Reading a small helical binder against Unc-45 myosin chaperone A

The target is a rodent Unc-45 myosin chaperone A, a protein that helps myosin fold; the stretch used here may be a single domain of it. Every verdict on binding below comes from a model's estimate of the interface, and the structures are computed too, so nothing here has been measured.

Target sequence: MTASSAEQLRKEGNELFKCGDYEGALTAYTQALDLGATPQDRAVLHRNRAACHLKLEEYEKAETEASKAVLTLETGVPSPTSV

Starting binder, 72 residues: EEEDDFKELEALEDAVSTGRQRRRYRRMIRSARRMLRRFRAENPDASAEQIQQKAQLLLLKILIMLARMLAQ

The starting binder is a minibinder that lies against helices of the target. Its helix 3 supplies most of the contacts: L57, L60 and I64 pack on a largely apolar stretch that includes the target's A66, V70 and L73, while L66 reaches the target's L54, and L70 and A71 rest on the target's Y59. Charge pairs surround this core. Binder K61 faces the target's E74, binder R68 faces the target's E63, and D5 and E8 on helix 1 both pair with the target's R47. Helix 1 also places L12 on the target's A51 and K55. In each round, substitutions are made on the best design so far, called the reference; try to guess the outcome before reading on.

Do Q52S and L60S, both on helix 3, weaken the interaction between the binder and the target?
Result: No, the interaction is predicted to tighten, and both substitutions join the reference. Q52 has no steady contact, whereas S52 hydrogen-bonds to the target's Q40. L60 packs on the target's R47, A66, A69 and V70, and S60 only grazes that area. Binder D5 also loses its salt bridge with R47. The new hydrogen bond may help, but the contacts don't explain why giving up leucine's packing costs so little, and the pair isn't separated.

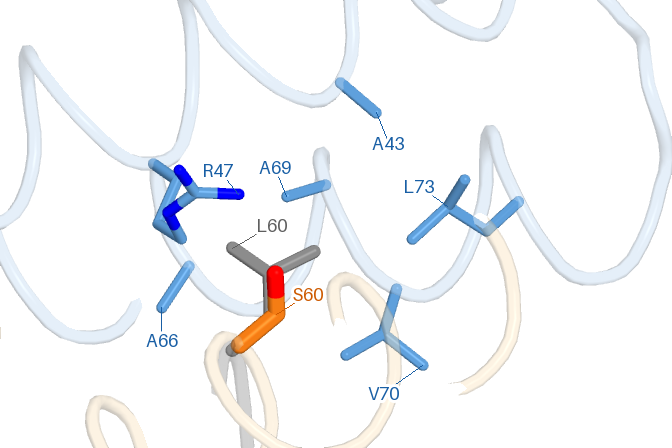
Close-up of L60S with the target's A43, R47, A66, A69, V70 and L73; the old side chain is gray, the new one orange and the target's residues blue. Dashes in these pictures mark polar contacts in a single prediction; the text goes by what most predictions agree on, which may be fewer bonds.

Evaluate E49L with L59S, both on helix 3: better binder, worse binder, or equivalent?
Result: Equivalent, by prediction, so the reference stays as it was. Position 49 merely brushes the target's Q40 before and after. L59 packs on the target's R47, and the smaller S59 hardly reaches it. Meanwhile binder D5 regains its salt bridge with R47, which may offset the lost packing.

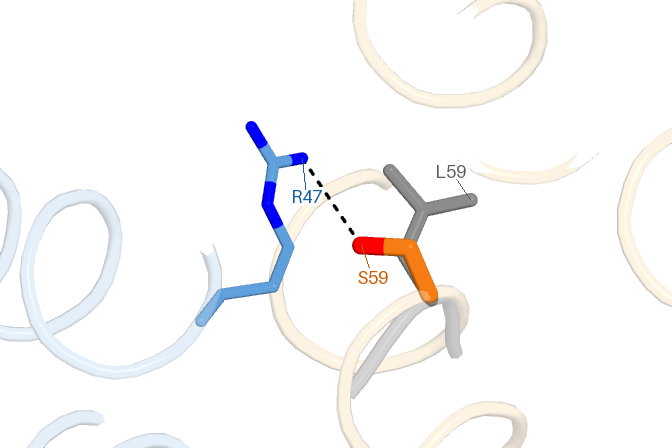
Close-up of L59S with the target's R47.

Would a variant carrying L66I and R68H, near the end of helix 3, outcompete the reference for the target?
Result: No, plausibly it would lose; it is predicted to be worse and isn't kept. I66 still packs on the target's L54, as L66 does. R68 both packs on the target's E63 and forms a salt bridge with it, while H68 keeps only the packing. Histidine is usually mostly neutral, so a weaker charge match with E63 is a reasonable inference. Binder Q56 also loses its packing on the target's L73.

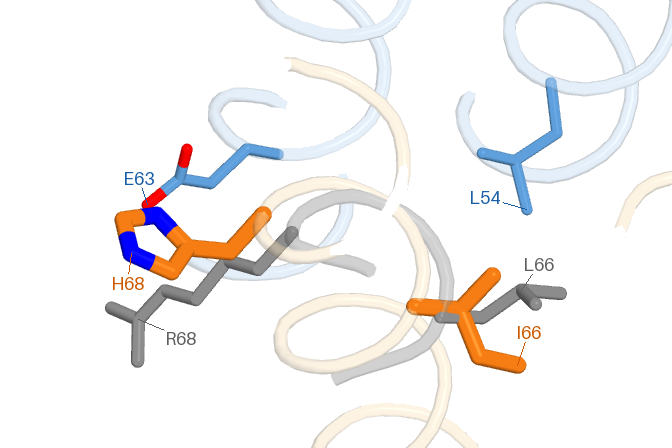
Close-up of R68H and L66I with the target's L54 and E63.

Could you give a best estimate of whether E8W on helix 1, together with E49N on helix 3, strengthens, weakens or preserves binding to the target?
Result: Preserves it, by this estimate, and the reference is unchanged. E8 forms a salt bridge with the target's R47. W8 gives that up and packs on the target's F17 and A51 instead, so aromatic packing may roughly repay the lost charge pair. N49, like E49, only skims the target's Q40.

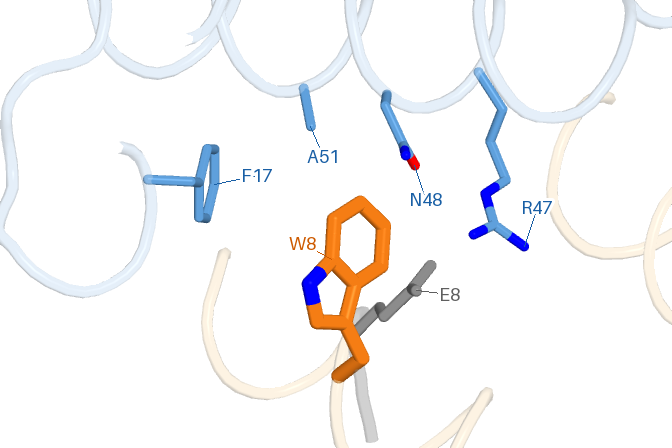
Close-up of E8W with the target's F17, R47, N48 and A51.

A supervisor asks for a check: is the version with K61E and L70M, both on helix 3, a better binder than the reference?
Result: No, the two are predicted to be on par, and the reference stands. K61 packs on the target's V70 and forms a salt bridge with the target's E74. E61 sets a negative charge near that same glutamate, which should be unfavorable. M70 keeps L70's packing on the target's Y59. The contacts suggest a loss at position 61, so they don't explain the tie.

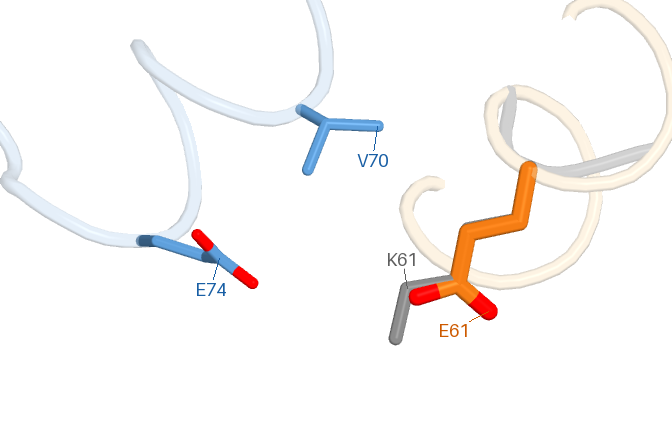
Close-up of K61E with the target's V70 and E74.

Tell me if A15T on helix 1 plus L57I on helix 3 compromises binding.
Result: It doesn't; binding is predicted to strengthen, and both substitutions are carried forward. A15 just brushes the target's L54, while T15 packs on both L54 and K55. At position 57 the contacts shrink: L57 touches the target's V70, L73 and E74, and I57 packs on L73 alone. Threonine's larger side chain may account for some of the gain, though the round can't separate the two.

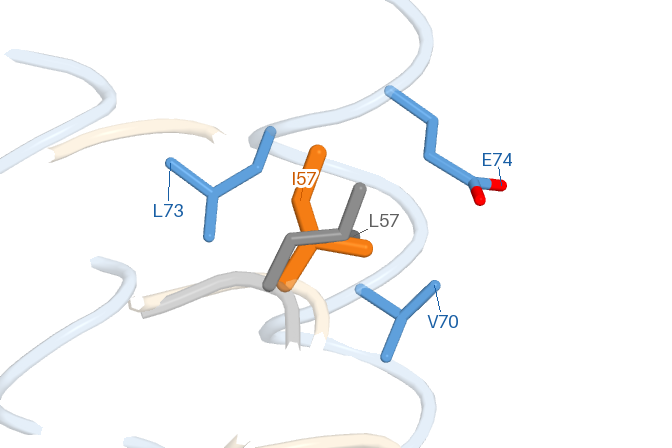
Close-up of L57I with the target's V70, L73 and E74.

Do Q53G and A67L, both on helix 3, weaken the interaction between the binder and the target?
Result: Yes, by a large predicted margin, and neither is kept. Q53 packs on the target's L73 and its side chain hydrogen-bonds to that residue's backbone; G53 has no side chain to do either. L67 keeps A67's contacts with the target's A62 and E63 and adds L54. On helix 1, E8, A11 and L12 lose contacts with the target's R47, K55 and A51, while D5 and Q56 gain contacts with R47. The missing side chain at 53 is a likely contributor, but the larger one at 67 can't be excluded.

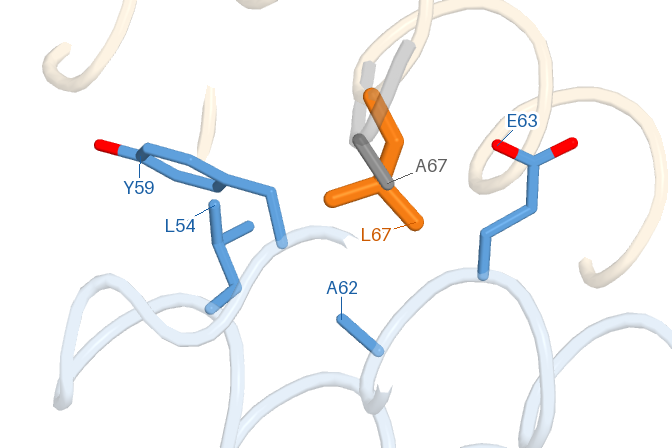
Close-up of A67L with the target's L54, Y59, A62 and E63.

Evaluate Q56D with L66F, both on helix 3: better binder, worse binder, or equivalent?
Result: Worse binder, by prediction, so the reference holds. Q56 lies loosely among the target's Q40, A43, V44, R47 and L73. D56 forms a salt bridge with R47 and packs on L73, which looks like a gain. F66 still packs on the target's L54, as L66 does. The contacts show no clear loss, so the drop goes unexplained.

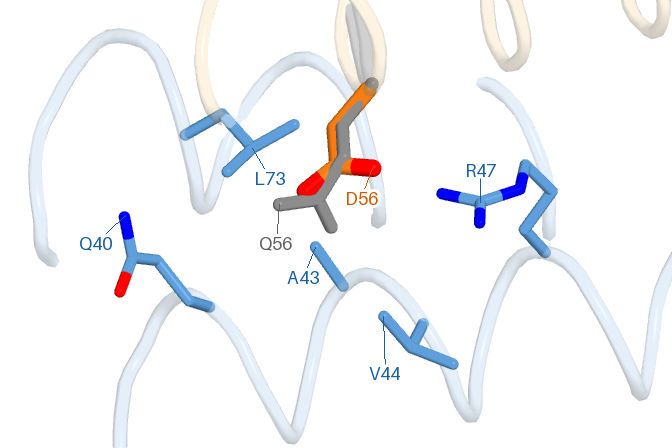
Close-up of Q56D with the target's Q40, A43, V44, R47 and L73.

Would a variant with A11I on helix 1 and L63A on helix 3 outcompete the reference for the target?
Result: No, plausibly it would lose, and it is set aside. I11 retains the backbone hydrogen bond to the target's K55 that A11 makes, and adds packing on the target's F17. L63 packs on the target's R47, but A63 only grazes the target's A66. Alanine is probably too small to replace leucine's contact there, although A11I may also play a part.

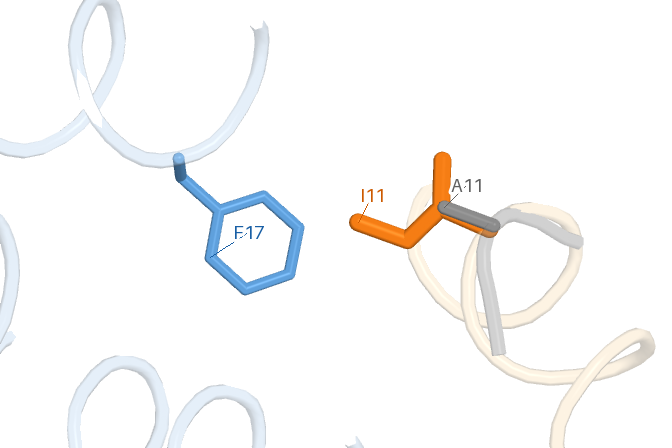
Close-up of A11I with the target's F17.

Could you give a best estimate of whether L12I on helix 1 with A71Y at the end of helix 3 strengthens, weakens or preserves binding to the target?
Result: Weakens, and strongly, by this estimate; the reference is untouched. L12 packs on the target's A51 and K55, whereas I12 packs on A51 and L54. A71 rests on the target's Y59, and Y71 adds the target's E60. Binder L66, however, loses its packing on L54. The much bulkier tyrosine may disturb the fit nearby, but the contacts alone don't account for so large a drop.

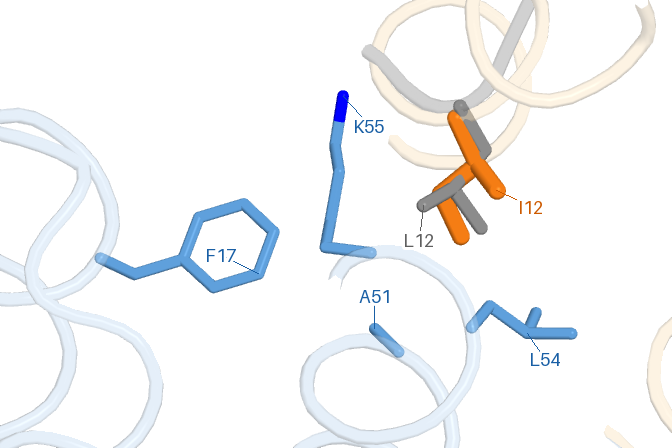
Close-up of L12I with the target's F17, A51, L54 and K55.

The supervisor has another version to check: do Q56I and K61R, both on helix 3, make a better binder than the reference?
Result: No, this is predicted to be a poorer binder, and it goes no further. I56 packs on the target's Q40, A43, V44 and L73, where Q56 only touches lightly. R61 keeps K61's salt bridge with the target's E74 but loses the packing on V70. Binder Q53 gains packing on Q40 and loses its hydrogen bond to the backbone of L73. Extra packing at 56 doesn't rescue the design, and the contacts don't settle why.

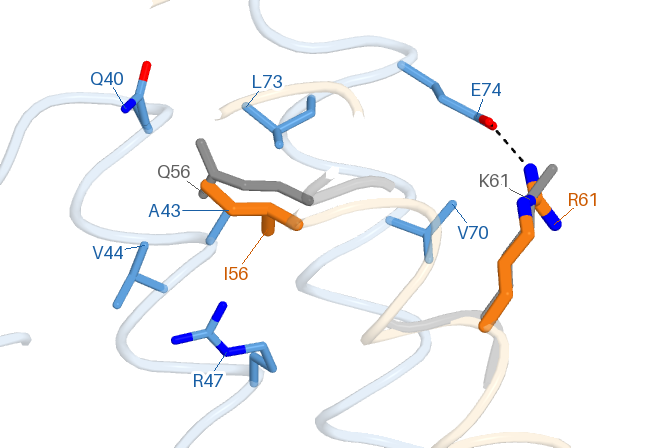
Close-up of Q56I and K61R with the target's Q40, A43, V44, R47, V70, L73 and E74.

Tell me if Q56N with L70F, both on helix 3, compromises binding.
Result: Yes, binding is predicted to be badly compromised, and the reference remains. N56 hydrogen-bonds to the target's R47 and packs on L73, a firmer hold than Q56 has. F70 still packs on the target's Y59, as L70 does. Elsewhere, binder D14 loses its salt bridge with the target's K55, and A71 loses its packing on Y59. Losing an attractive charge pair plausibly contributes.

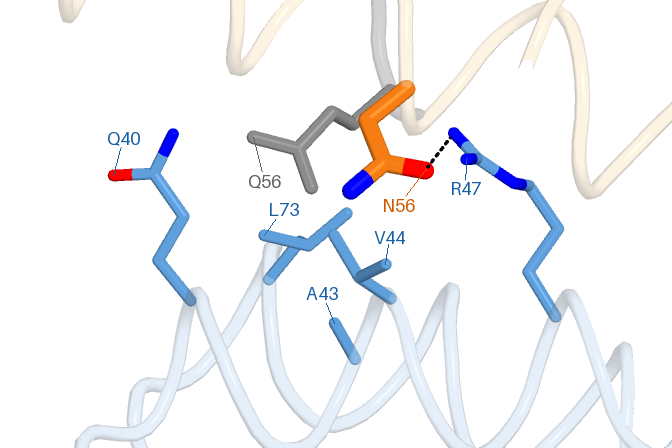
Close-up of Q56N with the target's Q40, A43, V44, R47 and L73.

Do I57H and L66I, both on helix 3, weaken the interaction between the binder and the target?
Result: Yes, the predicted loss is large, and neither is adopted. I57 packs on the target's L73; H57 does too, and adds packing and a hydrogen bond with the target's E74. L66 packs on the target's L54, but I66 only skims it. Binder Q53 also loses its hydrogen bond to the backbone of L73. The weaker apolar contact at L54 may matter, though the pair leaves the blame open.

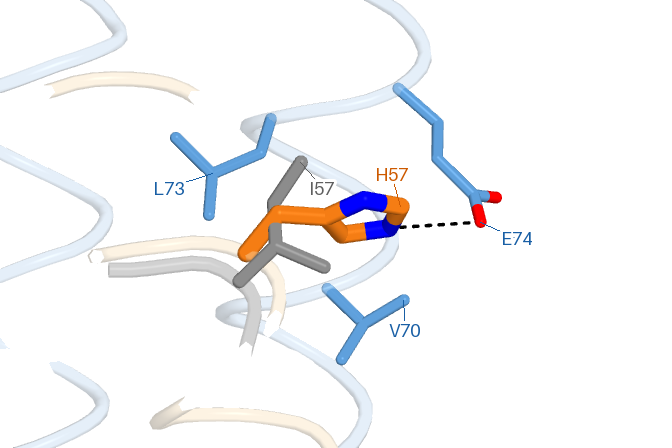
Close-up of I57H with the target's V70, L73 and E74.

Evaluate Q56H with R68M, both on helix 3: better binder, worse binder, or equivalent?
Result: Worse binder, by prediction, and the reference is kept. H56 forms a hydrogen bond to the target's R47, which Q56 only brushes. R68 packs on the target's E63 and forms a salt bridge with it; M68 keeps just the packing. Methionine has no charge to offer E63, a likely part of the loss.

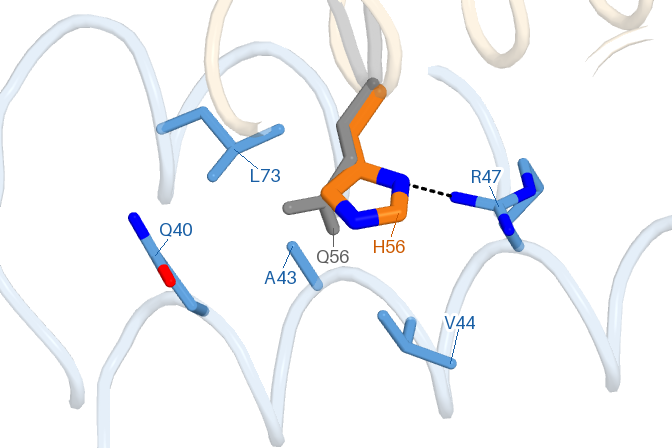
Close-up of Q56H with the target's Q40, A43, V44, R47 and L73.

Would a variant with L59D and L63I, both on helix 3, outcompete the reference for the target?
Result: Yes, plausibly it would, and both substitutions enter the reference. L59 packs on the target's R47, and D59 keeps that packing while adding a salt bridge. L63 also packs on R47, and I63 extends to the target's A66. Binder Q56 now packs on the target's L73. A negative side chain should suit R47 better than an oily one, though I63 may share the credit.

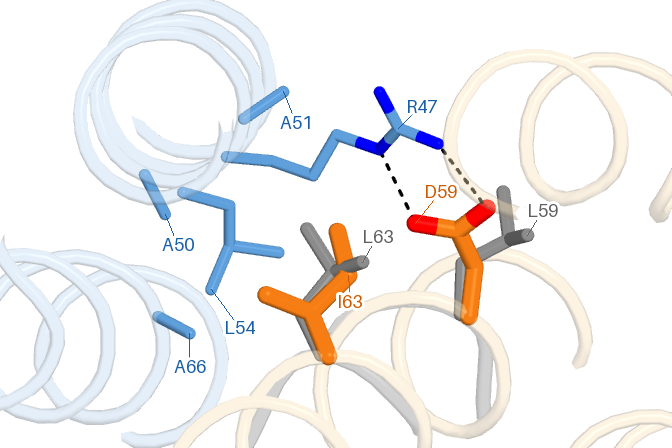
Close-up of L63I and L59D with the target's R47, A50, A51, L54 and A66.

Could you give a best estimate of whether F39W on helix 2 with I57L on helix 3 strengthens, weakens or preserves binding to the target?
Result: Preserves it, by this estimate, so nothing changes in the reference. Neither F39 nor W39 has a steady contact with the target. I57 packs on the target's L73, and L57 adds V70. Leucine and isoleucine are both apolar and alike in size, which fits the tie.

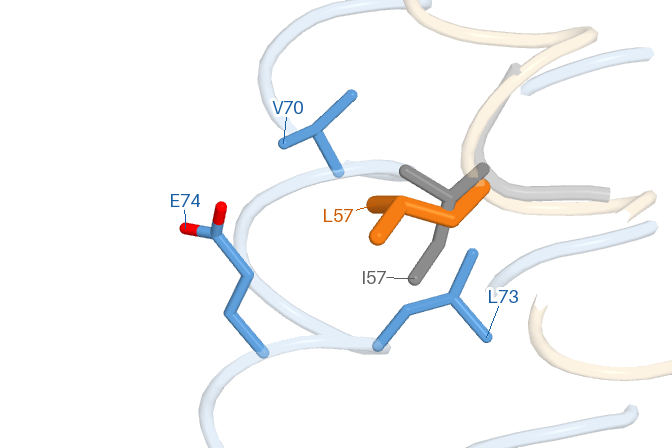
Close-up of I57L with the target's V70, L73 and E74.

One more request from the supervisor: is the version with F39W and Q53L a better binder than the reference?
Result: No, they are predicted to be on par, and the reference stays. W39 again has no steady contact. Q53 packs on the target's L73 and hydrogen-bonds to its backbone; L53 loses the hydrogen bond but packs on Q40, L73 and V77. Binder Q56 gives up its packing on L73. Broader apolar contact may make up for the lost polar one.

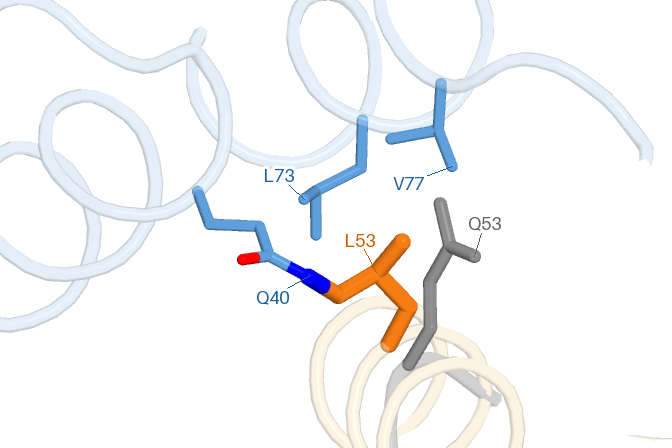
Close-up of Q53L with the target's Q40, L73 and V77.

Tell me if F39W on helix 2 with Q50E on helix 3 compromises binding.
Result: No, binding is predicted to stay intact, and the reference is unaltered. Neither position has a steady contact with the target, before or after. With both side chains away from the interface, a tie is unsurprising.

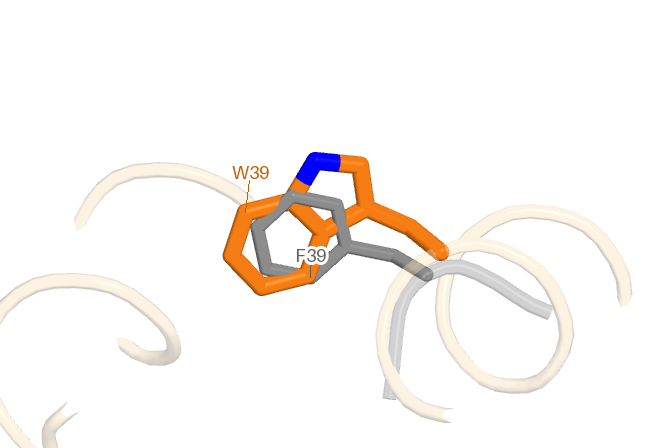
Close-up of F39W, with no target residue close enough to be drawn.

Do L12Y on helix 1 and S60E on helix 3 weaken the interaction between the binder and the target?
Result: Yes, the interaction is predicted to be far weaker, and the reference stands. L12 packs on the target's A51, but Y12 packs on L54 instead. S60 only brushes its neighbors, while E60 packs on the target's R47, A69 and V70 and forms a salt bridge with R47. Helix 1 suffers: A11 and D14 lose their bonds to the target's K55, and T15 loses its packing on L54. The bulk of tyrosine may be what disturbs it, but the pair isn't separated.

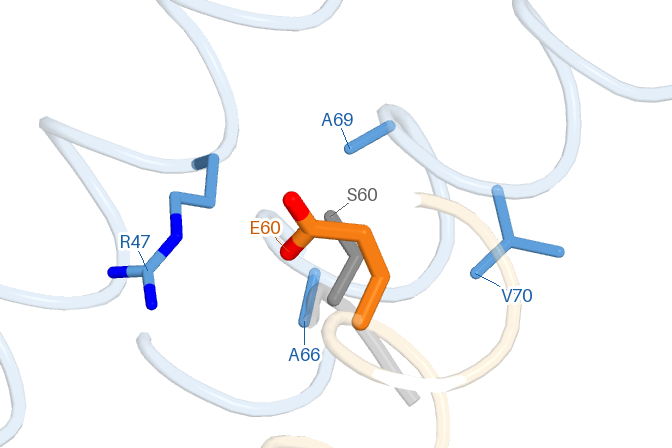
Close-up of S60E with the target's R47, A66, A69 and V70.

The best design overall is therefore the reference formed by L59D and L63I on top of the earlier gains. It differs from the start by A15T, Q52S, L57I, L59D, L60S and L63I, and is predicted to bind far better than the start.

Final binder: EEEDDFKELEALEDTVSTGRQRRRYRRMIRSARRMLRRFRAENPDASAEQISQKAQILDSKIIIMLARMLAQ

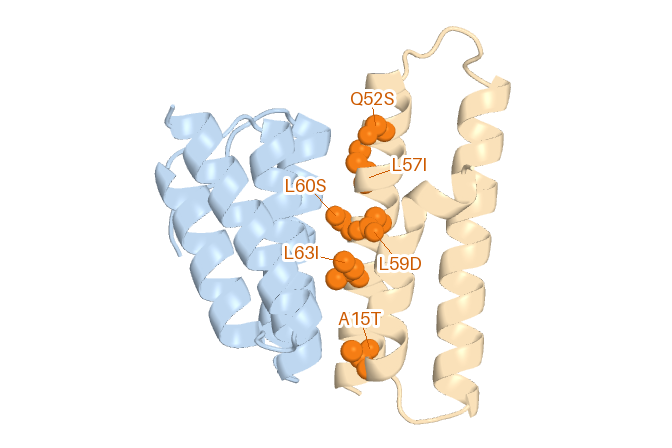
The whole final complex, with the target in pale blue, the binder in pale orange and the side chains that differ from the start as orange spheres.

What does this target want from a binder? The predictions favor matching its charges. The target's R47 is met by E8 and D59, and its K55 by D14, whose salt bridge is missing in two of the heavily weakened variants. The target's E63 favors a positive residue at 68, since both uncharged replacements come with losses. K61 pairs with the target's E74, yet K61E ties, so that pair looks less critical.

Between the charges, the predictions favor apolar side chains of the right size: leucine at 12 and 66, leucine or isoleucine at 57, and isoleucine at 63, where alanine appears too small. Position 53 seems to need a side chain that covers the target's L73, and glutamine or leucine will do, but glycine looks risky. Beside the target's Y59, leucine or methionine suits position 70, and alanine is the safer choice at 71.

Some cautions rest on paired substitutions and stay tentative. All four replacements of Q56 come with losses, even those that gain contacts, so glutamine is best left alone. Small, polar S60 is favored over leucine or glutamate. Positions 39, 49 and 50 touch the target little or not at all, and changes there seem to matter little. The broadest lesson is that an added contact is no guarantee of a better prediction, especially when it comes with losses elsewhere in the interface.